Side-chain swaps in an antibody Fv designed against a PerC family regulator

The target was a PerC family transcriptional regulator from Enterobacteriaceae: MNDAVSDDRSGKLSDAIAEQLEQKGLWRRAAGRWLVVLDGIADEKLREVVALRRNYCQRMAAGIKPDTRLSGG

The starting Fv, with VH and VL each numbered sequentially: VH: EVQLVESGGGLVQPGGSLRLSCAASGFTIRKDGMHWVRQAPGKGLEWVAYILAIVDDTYYADSVKGRFTISADTSKNTAYLQMNSLRAEDTAVYYCARSPLYYYEDEDGIDGFDYWGQGTLVTVSS VL: DIQMTQSPSSLSASVGDRVTITCRASQSIHDDLAWYQQKPGKAPKLLIYSADTLQSGVPSRFSGSRSGTDFTLTISSLQPEDFATYYCQQNHNYYLTFGQGTKVEIK

Modelled complex:
Amino acid sequence: MNDAVSDDRSGKLSDAIAEQLEQKGLWRRAAGRWLVVLDGIADEKLREVVALRRNYCQRMAAGIKPDTRLSGG
Amino acid sequence: EVQLVESGGGLVQPGGSLRLSCAASGFTIRKDGMHWVRQAPGKGLEWVAYILAIVDDTYYADSVKGRFTISADTSKNTAYLQMNSLRAEDTAVYYCARSPLYYYEDEDGIDGFDYWGQGTLVTVSS
Amino acid sequence: DIQMTQSPSSLSASVGDRVTITCRASQSIHDDLAWYQQKPGKAPKLLIYSADTLQSGVPSRFSGSRSGTDFTLTISSLQPEDFATYYCQQNHNYYLTFGQGTKVEIK
């Protein structure tokens, strides 16, 4: 079974629309876009990655500071 | 054909409780944001609460936090607002409204309250 | 808490006039602003979302624009059915706020 975030996809999950929204600081919209992405994913491991990324965006939009492991920026 | 119908408004004494319902048809509430917005007589609009049922996210305005609870029963396609410890300043017409999630692939998803109910009047008075 | 300061609180204009209503956000909200029209006794109606995107079915005489934290709703040629109160609303975060409203009266 293939991991969708494997090295054949450069080793990371991406969605151009969600990432552009994140870069602009549009966290509420990015969180919504990640839910749309999540709807299109069946692989359990990839769903967890997307769900964590959605939840990060949701916390940013709610004004809750993320833990330092998530915000490593 | 999308329709939202509020019910449950009425006259209640200060300190009392009331539950509002927002019955939806023409779409499934599970994946859309559902909001309550109120308008005191002769006044402007005030956002009250939000639920996104698919992930069980809720948010409240500070003015109602701890007293009001928004919920959804997706099997009945209905959102609710439980209002406790009611005060005179809670007197208003209460609207429910939908904010669609961004489910299509283009950039221009609707980002606002595209459907509203007719409103239900809550009067908190001695 | 993001405050929306809307002006004017009311205005009177004649049919055919160009009408401009403004909202100012207390911080950057990018394009996360919607405009609503409310007629007496009725629920609000979405006119514009994302600052400048016209909702389907809304007449093209309505338009929105942004300059920094200043947002403008314009009615290019006021019609009798445009007598209403207009509200801006920010949805940048999950704690939404409305402007105070602008009542537009036809002379």

All structures and outcomes here are computed predictions, with no measured affinities behind them.

1. With serine in place of VH Leu52, predicted binding was worse than that of the incumbent, the best design so far and at this point the starting Fv. The leucine, in CDR-H2, had grazed target Leu35 and Arg54, whereas serine held no steady contact. VH Lys31 also lost its salt bridge to target Asp39, although VH Asp57 and Tyr104 gained contacts. Even a lightly touching leucine may have helped by covering a nonpolar patch, and it was retained.

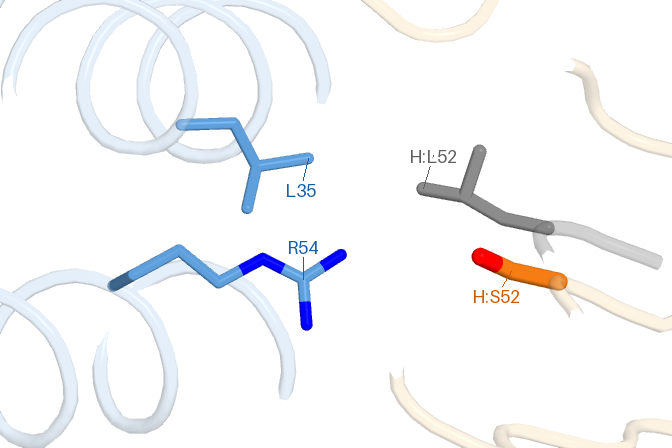
Serine in place of VH Leu52 near target Leu35 and Arg54, with the old side chain gray, the new one orange and target residues blue. Dashes in these pictures mark polar contacts in a single prediction; the text goes by what most predictions agree on, which may be fewer bonds.

2. Following two CDR-L3 swaps, arginine in place of VL Asn93 and glutamine in place of VL Tyr95, the modelled complex was less stable. Arg93 only skimmed target Met60, Ala61 and Gly63, and Gln95 gave up the tyrosine's packing on target Ala62. Nearby contacts rearranged, and VL Asp32 lost its salt bridge to target Arg28. Added positive charge may have suited this arginine-rich surface poorly, but the two swaps could not be judged separately. Neither was kept.

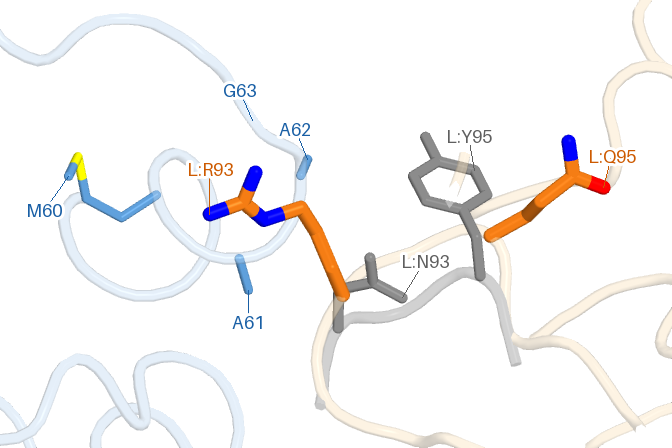
Arginine in place of VL Asn93 and glutamine in place of VL Tyr95, beside target Met60, Ala61, Ala62 and Gly63.

3. A design with phenylalanine in place of both VL Asp32 and VL Tyr94 was predicted to come out far behind the incumbent. No reliable binding pose emerged. Asp32, in CDR-L1, had formed salt bridges with target Arg28 and Arg29, which an uncharged ring cannot do. Tyr94 had rested against target Arg28, Gln58, Ala61 and Ala62, and phenylalanine preserved its ring but not its hydroxyl. Either loss could have mattered, and the pair was dropped.

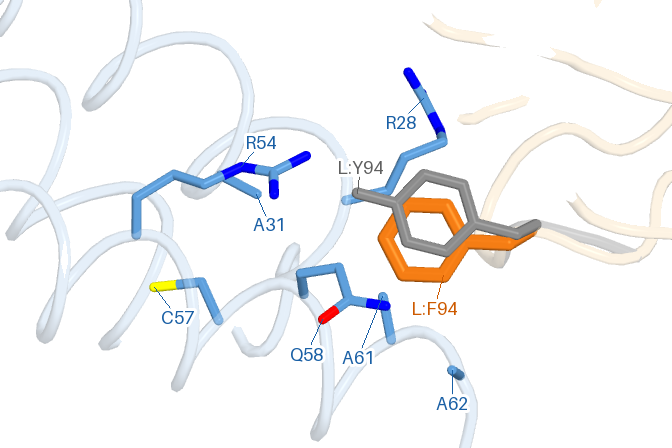
Phenylalanine in place of VL Tyr94, overlaid on the earlier pose near target Arg28, Gln58, Ala61 and Ala62.

4. Valine in place of VH Leu101, with leucine in place of VH Tyr102, left predicted binding about unchanged. Within CDR-H3, Leu101 had packed on target Leu35, while the shorter valine just reached target Gly32. Position 102 traded packing on target Arg33 for Leu35 and Val36, and VH Tyr104 also settled on Val36. The loop seemed to cover the same hydrophobic patch with different residues. The incumbent stayed.

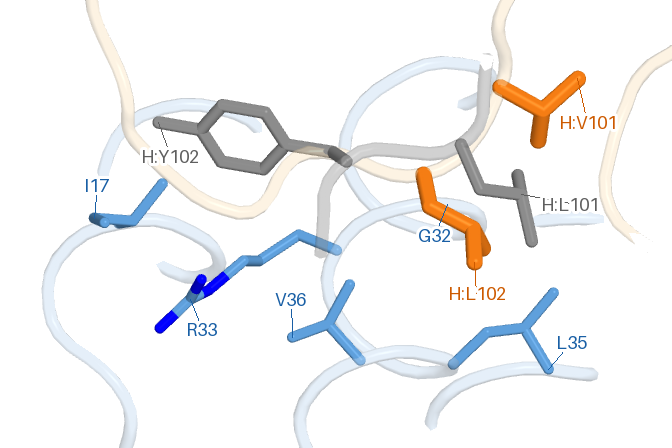
Valine in place of VH Leu101 and leucine in place of VH Tyr102, with target Gly32, Arg33, Leu35 and Val36.

5. With asparagine in place of VH Lys31, computed binding was far worse than the incumbent's. This CDR-H1 lysine had made a salt bridge with target Asp39, an acidic residue on a largely basic face. Asparagine is shorter and neutral, and the variant could not be placed on the target with confidence. Since the swap came alone, it suggested that the lysine's charge and reach were important. Lysine stayed.

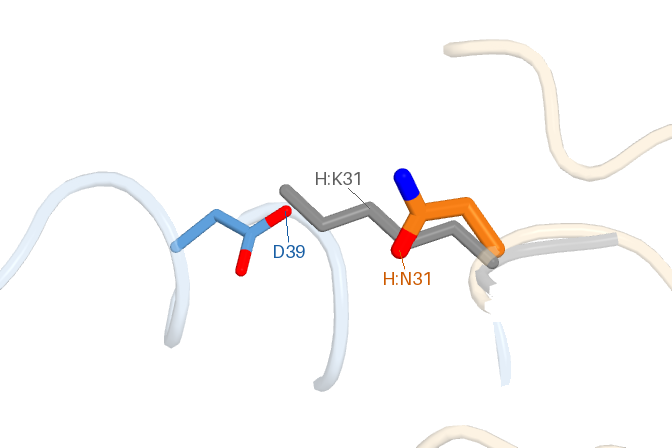
Asparagine in place of VH Lys31, overlaid on the earlier pose near target Asp39.

6. After aspartate went in place of VL His30 and asparagine in place of VL Tyr94, the predicted complex was much less stable. His30 had lain against target Leu26, a nonpolar partner ill suited to a carboxylate. Asparagine could offer little of the broad surface that Tyr94 had set against target Arg28, Gln58, Ala61 and Ala62. With no dependable pose, both explanations remained inferences. Both swaps were discarded.

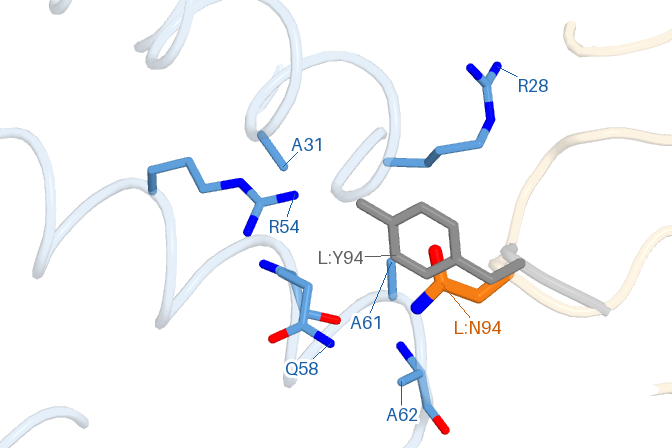
Asparagine in place of VL Tyr94, overlaid on the earlier pose near target Arg28, Gln58, Ala61 and Ala62.

7. Phenylalanine in place of VH Tyr103 was expected to come out level with the incumbent. The tyrosine had packed on target Val36, and phenylalanine touched the same residue more lightly. In this setting the hydroxyl apparently contributed little. With nothing gained, the swap was not adopted.

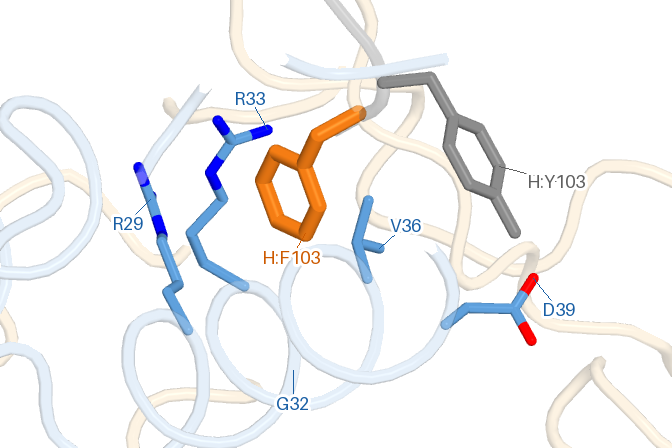
Phenylalanine in place of VH Tyr103, near target Gly32, Arg33 and Val36.

8. Tyrosine in place of VH Ile54, together with glutamate in place of VH Leu101, strengthened predicted binding. Ile54 had made no lasting contact, but the tyrosine packed on target Leu38 and hydrogen-bonded to target Asp39 and Arg47. Glu101 exchanged packing on target Leu35 for a salt bridge with target Arg28. VH Tyr102 now covered Leu35 and Val36 and hydrogen-bonded to Asp39. A longer, polar-tipped ring and an acid facing arginine both made chemical sense, though neither could be credited alone. This design became the incumbent.

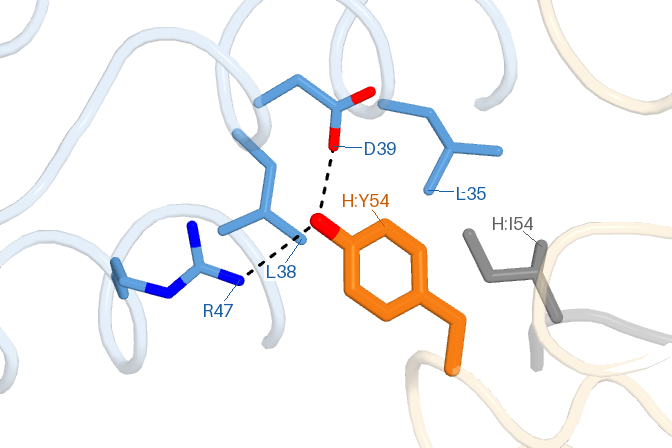
Tyrosine in place of VH Ile54, with target Leu35, Leu38, Asp39 and Arg47.

9. With serine in place of VH Tyr59 and histidine in place of VL Asn91, modelled binding was far worse than that of the new incumbent. Tyr59 had packed on target Gln58, a contact that serine was probably too small to maintain. Asn91 had made a backbone hydrogen bond with target Arg28, which a bulkier ring might have disturbed. No trustworthy pose was available to settle the matter, and neither swap was kept.

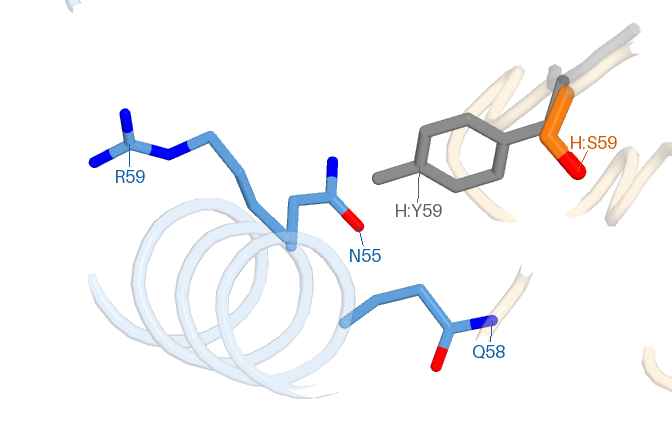
Serine in place of VH Tyr59, overlaid on the earlier pose near target Asn55, Gln58 and Arg59.

10. With glutamine in place of VL Asn91, the computed complex was more stable. Glutamine preserved the backbone hydrogen bond with target Arg28, and elsewhere VH Asp57 gained a hydrogen bond to target Gln58. The longer amide may have fitted better beside the arginine, although the local contacts did not explain the gain. Gln91 joined VH Tyr54 and Glu101 in the incumbent.

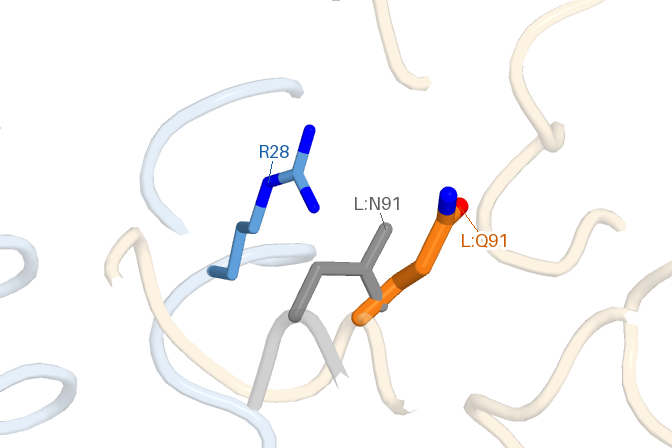
Glutamine in place of VL Asn91, beside target Arg28.

11. Methionine in place of VH Tyr103, with leucine in place of VL His92, was predicted to fall far behind the incumbent. By now Tyr103 lay against target Ile17, Leu21, Arg29, Gly32 and Arg33, with a hydrogen bond from its backbone to that of Gly32. His92 only brushed target Gly25, Leu26, Arg28 and Ala61. Both replacements removed a ring and a polar group, but the variant had no convincing pose to show which mattered. The pair was rejected.

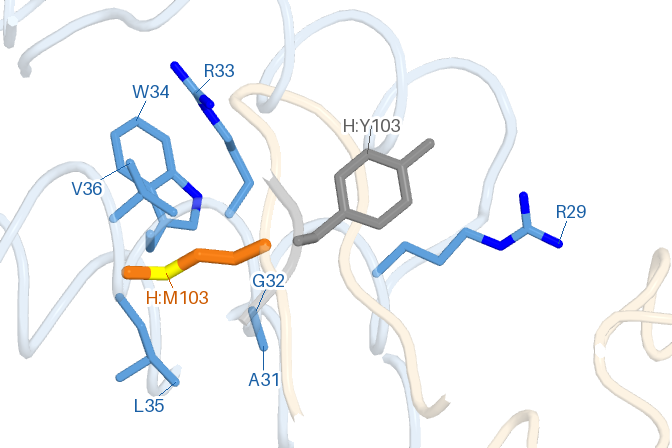
Methionine in place of VH Tyr103, overlaid on the earlier pose near target Arg29, Gly32 and Arg33.

12. Leucine in place of VH Glu101, with histidine in place of VH Tyr103, greatly weakened predicted binding. Neither new residue kept a steady hold on the target, so the salt bridge to target Arg28 vanished along with the packing and backbone bond around target Gly32. VH Tyr102 also let go of target Asp39, and VL Asn93 of target Ala61. The damage seemed to spread beyond the swapped positions, and the incumbent stood.

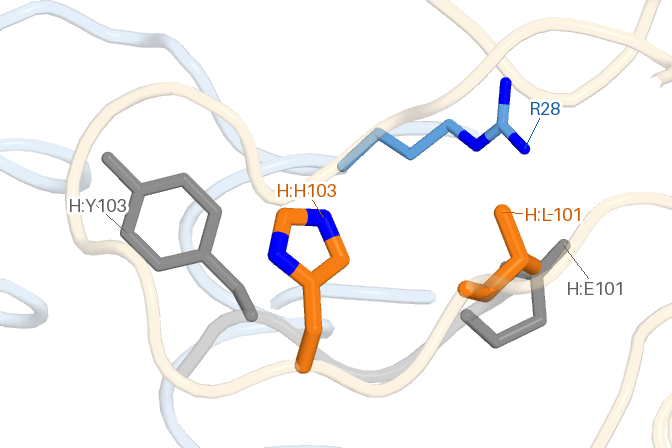
Leucine in place of VH Glu101 and histidine in place of VH Tyr103, with target Arg28 and the old binder overlaid on the new pose.

13. With glutamate in place of VH Asp57 and arginine in place of VH Tyr103, predicted binding was far worse than the incumbent's. Glu57 preserved the salt bridge to target Arg54 and the hydrogen bond to target Gln58, and added packing on Gln58. Arg103 held on to target Gly32 and Arg33 but lost Ile17, Leu21 and Arg29, while VL Asn93 again left target Ala61. Repulsion from target Arg29 and Arg33 was a plausible cause, though the arginine was not tried alone. Neither swap survived.

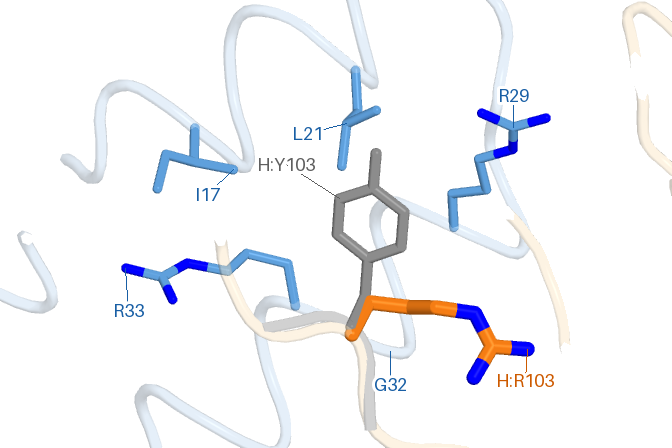
Arginine in place of VH Tyr103, among target Ile17, Leu21, Arg29, Gly32 and Arg33.

14. Following valine in place of VH Ser99 and phenylalanine in place of VL Tyr94, the modelled complex was much less stable. Ser99 had sat at the edge of target Arg28, where a branched, nonpolar residue might have been awkward. Tyr94 had packed on target Arg28, Gln58 and Ala61. As in designs 3 and 6, replacing it left no reliable pose, which hinted at a need for tyrosine, although a second swap was always present. The incumbent remained.

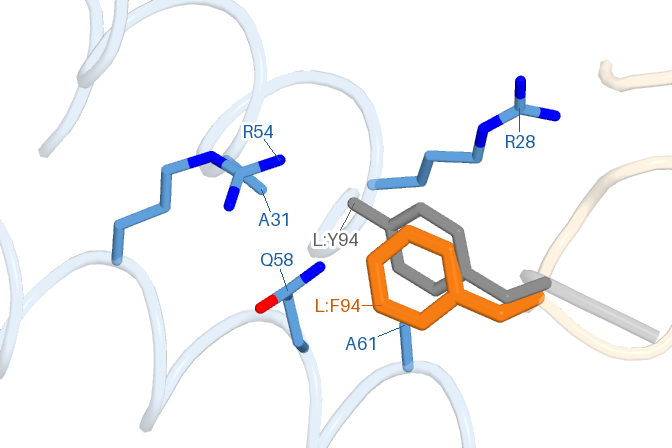
Phenylalanine in place of VL Tyr94, overlaid on the earlier pose near target Arg28, Gln58 and Ala61.

15. Phenylalanine in place of both VH Tyr103 and VL Leu96 was expected to come out far behind the incumbent. The pose was too uncertain to read. Leu96 had lightly touched target Arg28, and a larger ring could have crowded that spot. Phe103 had been tolerated in design 7, which cast suspicion on Phe96, but Tyr103 had since acquired broader contacts around target Gly32, so the comparison was imperfect. Both swaps were set aside.

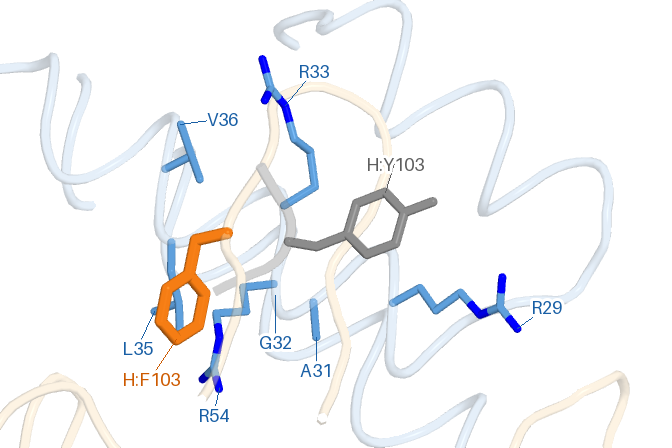
Phenylalanine in place of VH Tyr103, overlaid on the earlier pose near target Arg29, Gly32, Arg33 and Val36.

16. Glutamine in place of VH Tyr103, with proline in place of VL Tyr95, strengthened predicted binding. Gln103 gave up target Ile17 and Leu21 but kept the packing on Arg29, Gly32 and Arg33 and the backbone bond to Gly32. Pro95 lost the tyrosine's contact with target Ala62, and VH Glu101 lost its salt bridge to target Arg28. The gains came in CDR-H2, where VH Tyr50 hydrogen-bonded to target Arg54, and VH Val55 packed on Arg54 and made a backbone hydrogen bond with target Asn55. A neutral amide may have suited the flanking arginines, and proline may have stiffened CDR-L3, but their effects were not separated. Both entered the incumbent.

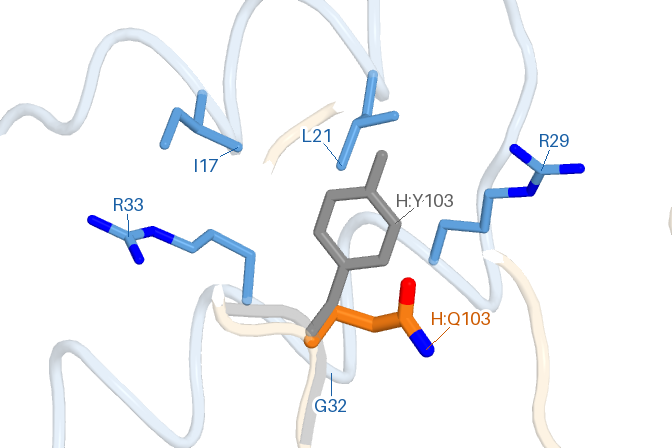
Glutamine in place of VH Tyr103, among target Ile17, Leu21, Arg29, Gly32 and Arg33.

17. With threonine in place of VH Asp108, computed binding was on par with the incumbent's. Both side chains merely grazed target Arg29. The aspartate had formed no salt bridge, which probably explained why its charge was dispensable. The swap was not taken up.

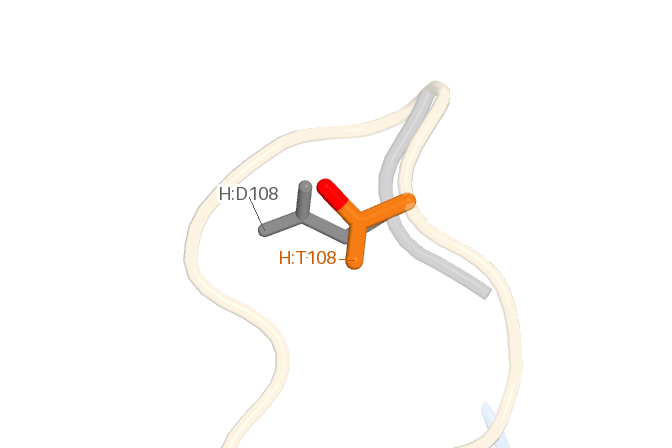
Threonine in place of VH Asp108, with no target residue close enough to be drawn.

The best design overall was design 16, which carried VH Tyr54, Glu101 and Gln103 with VL Gln91 and Pro95. It had a confidently modelled interface and was predicted to bind far better than the starting Fv.

Its sequence was: VH: EVQLVESGGGLVQPGGSLRLSCAASGFTIRKDGMHWVRQAPGKGLEWVAYILAYVDDTYYADSVKGRFTISADTSKNTAYLQMNSLRAEDTAVYYCARSPEYQYEDEDGIDGFDYWGQGTLVTVSS VL: DIQMTQSPSSLSASVGDRVTITCRASQSIHDDLAWYQQKPGKAPKLLIYSADTLQSGVPSRFSGSRSGTDFTLTISSLQPEDFATYYCQQQHNYPLTFGQGTKVEIK

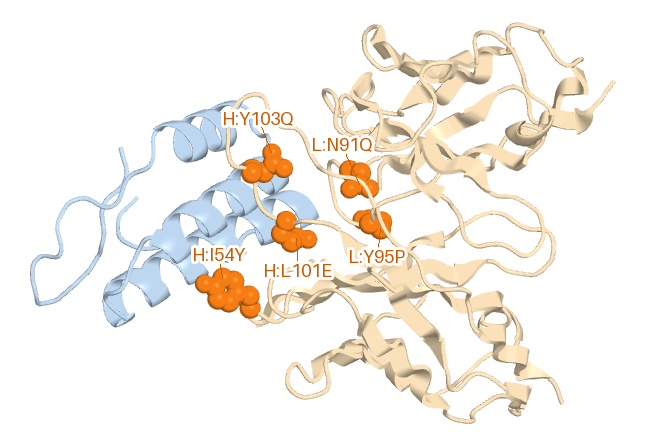
The whole final complex, with the target pale blue, the binder pale orange and the side chains that differ from the start shown as orange spheres.

The predictions favored acidic and neutral polar partners for the target's arginines. In the final model, VL Asp32 paired with target Arg29, and VH Asp57 and Glu101 both paired with target Arg54. Target Arg28 took hydrogen bonds from VL Gln91 and Tyr94 and packing from VL Leu96. Positive charge had a clear place at VH Lys31, opposite target Asp39.

They also favored side chains that could both pack and hydrogen-bond. VH Tyr54 and Tyr102, helped by VH Leu52, covered the target's patch of Leu35, Val36 and Leu38, and both tyrosines bonded to target Asp39. VH Tyr59 and VL Tyr94 held the region of target Gln58, Ala61 and Ala62. VH position 103 needed no ring when glutamine, accompanied by VL Pro95, maintained the contacts around target Gly32.

The clearest things to avoid, on these predictions, were asparagine in place of VH Lys31 and serine in place of VH Leu52. Paired swaps argued more tentatively against replacing VL Tyr94, VL Asp32 or VH Tyr59, against adding arginine at VH 103 or VL 93, and against putting rings at VL 91 or 96 beside target Arg28.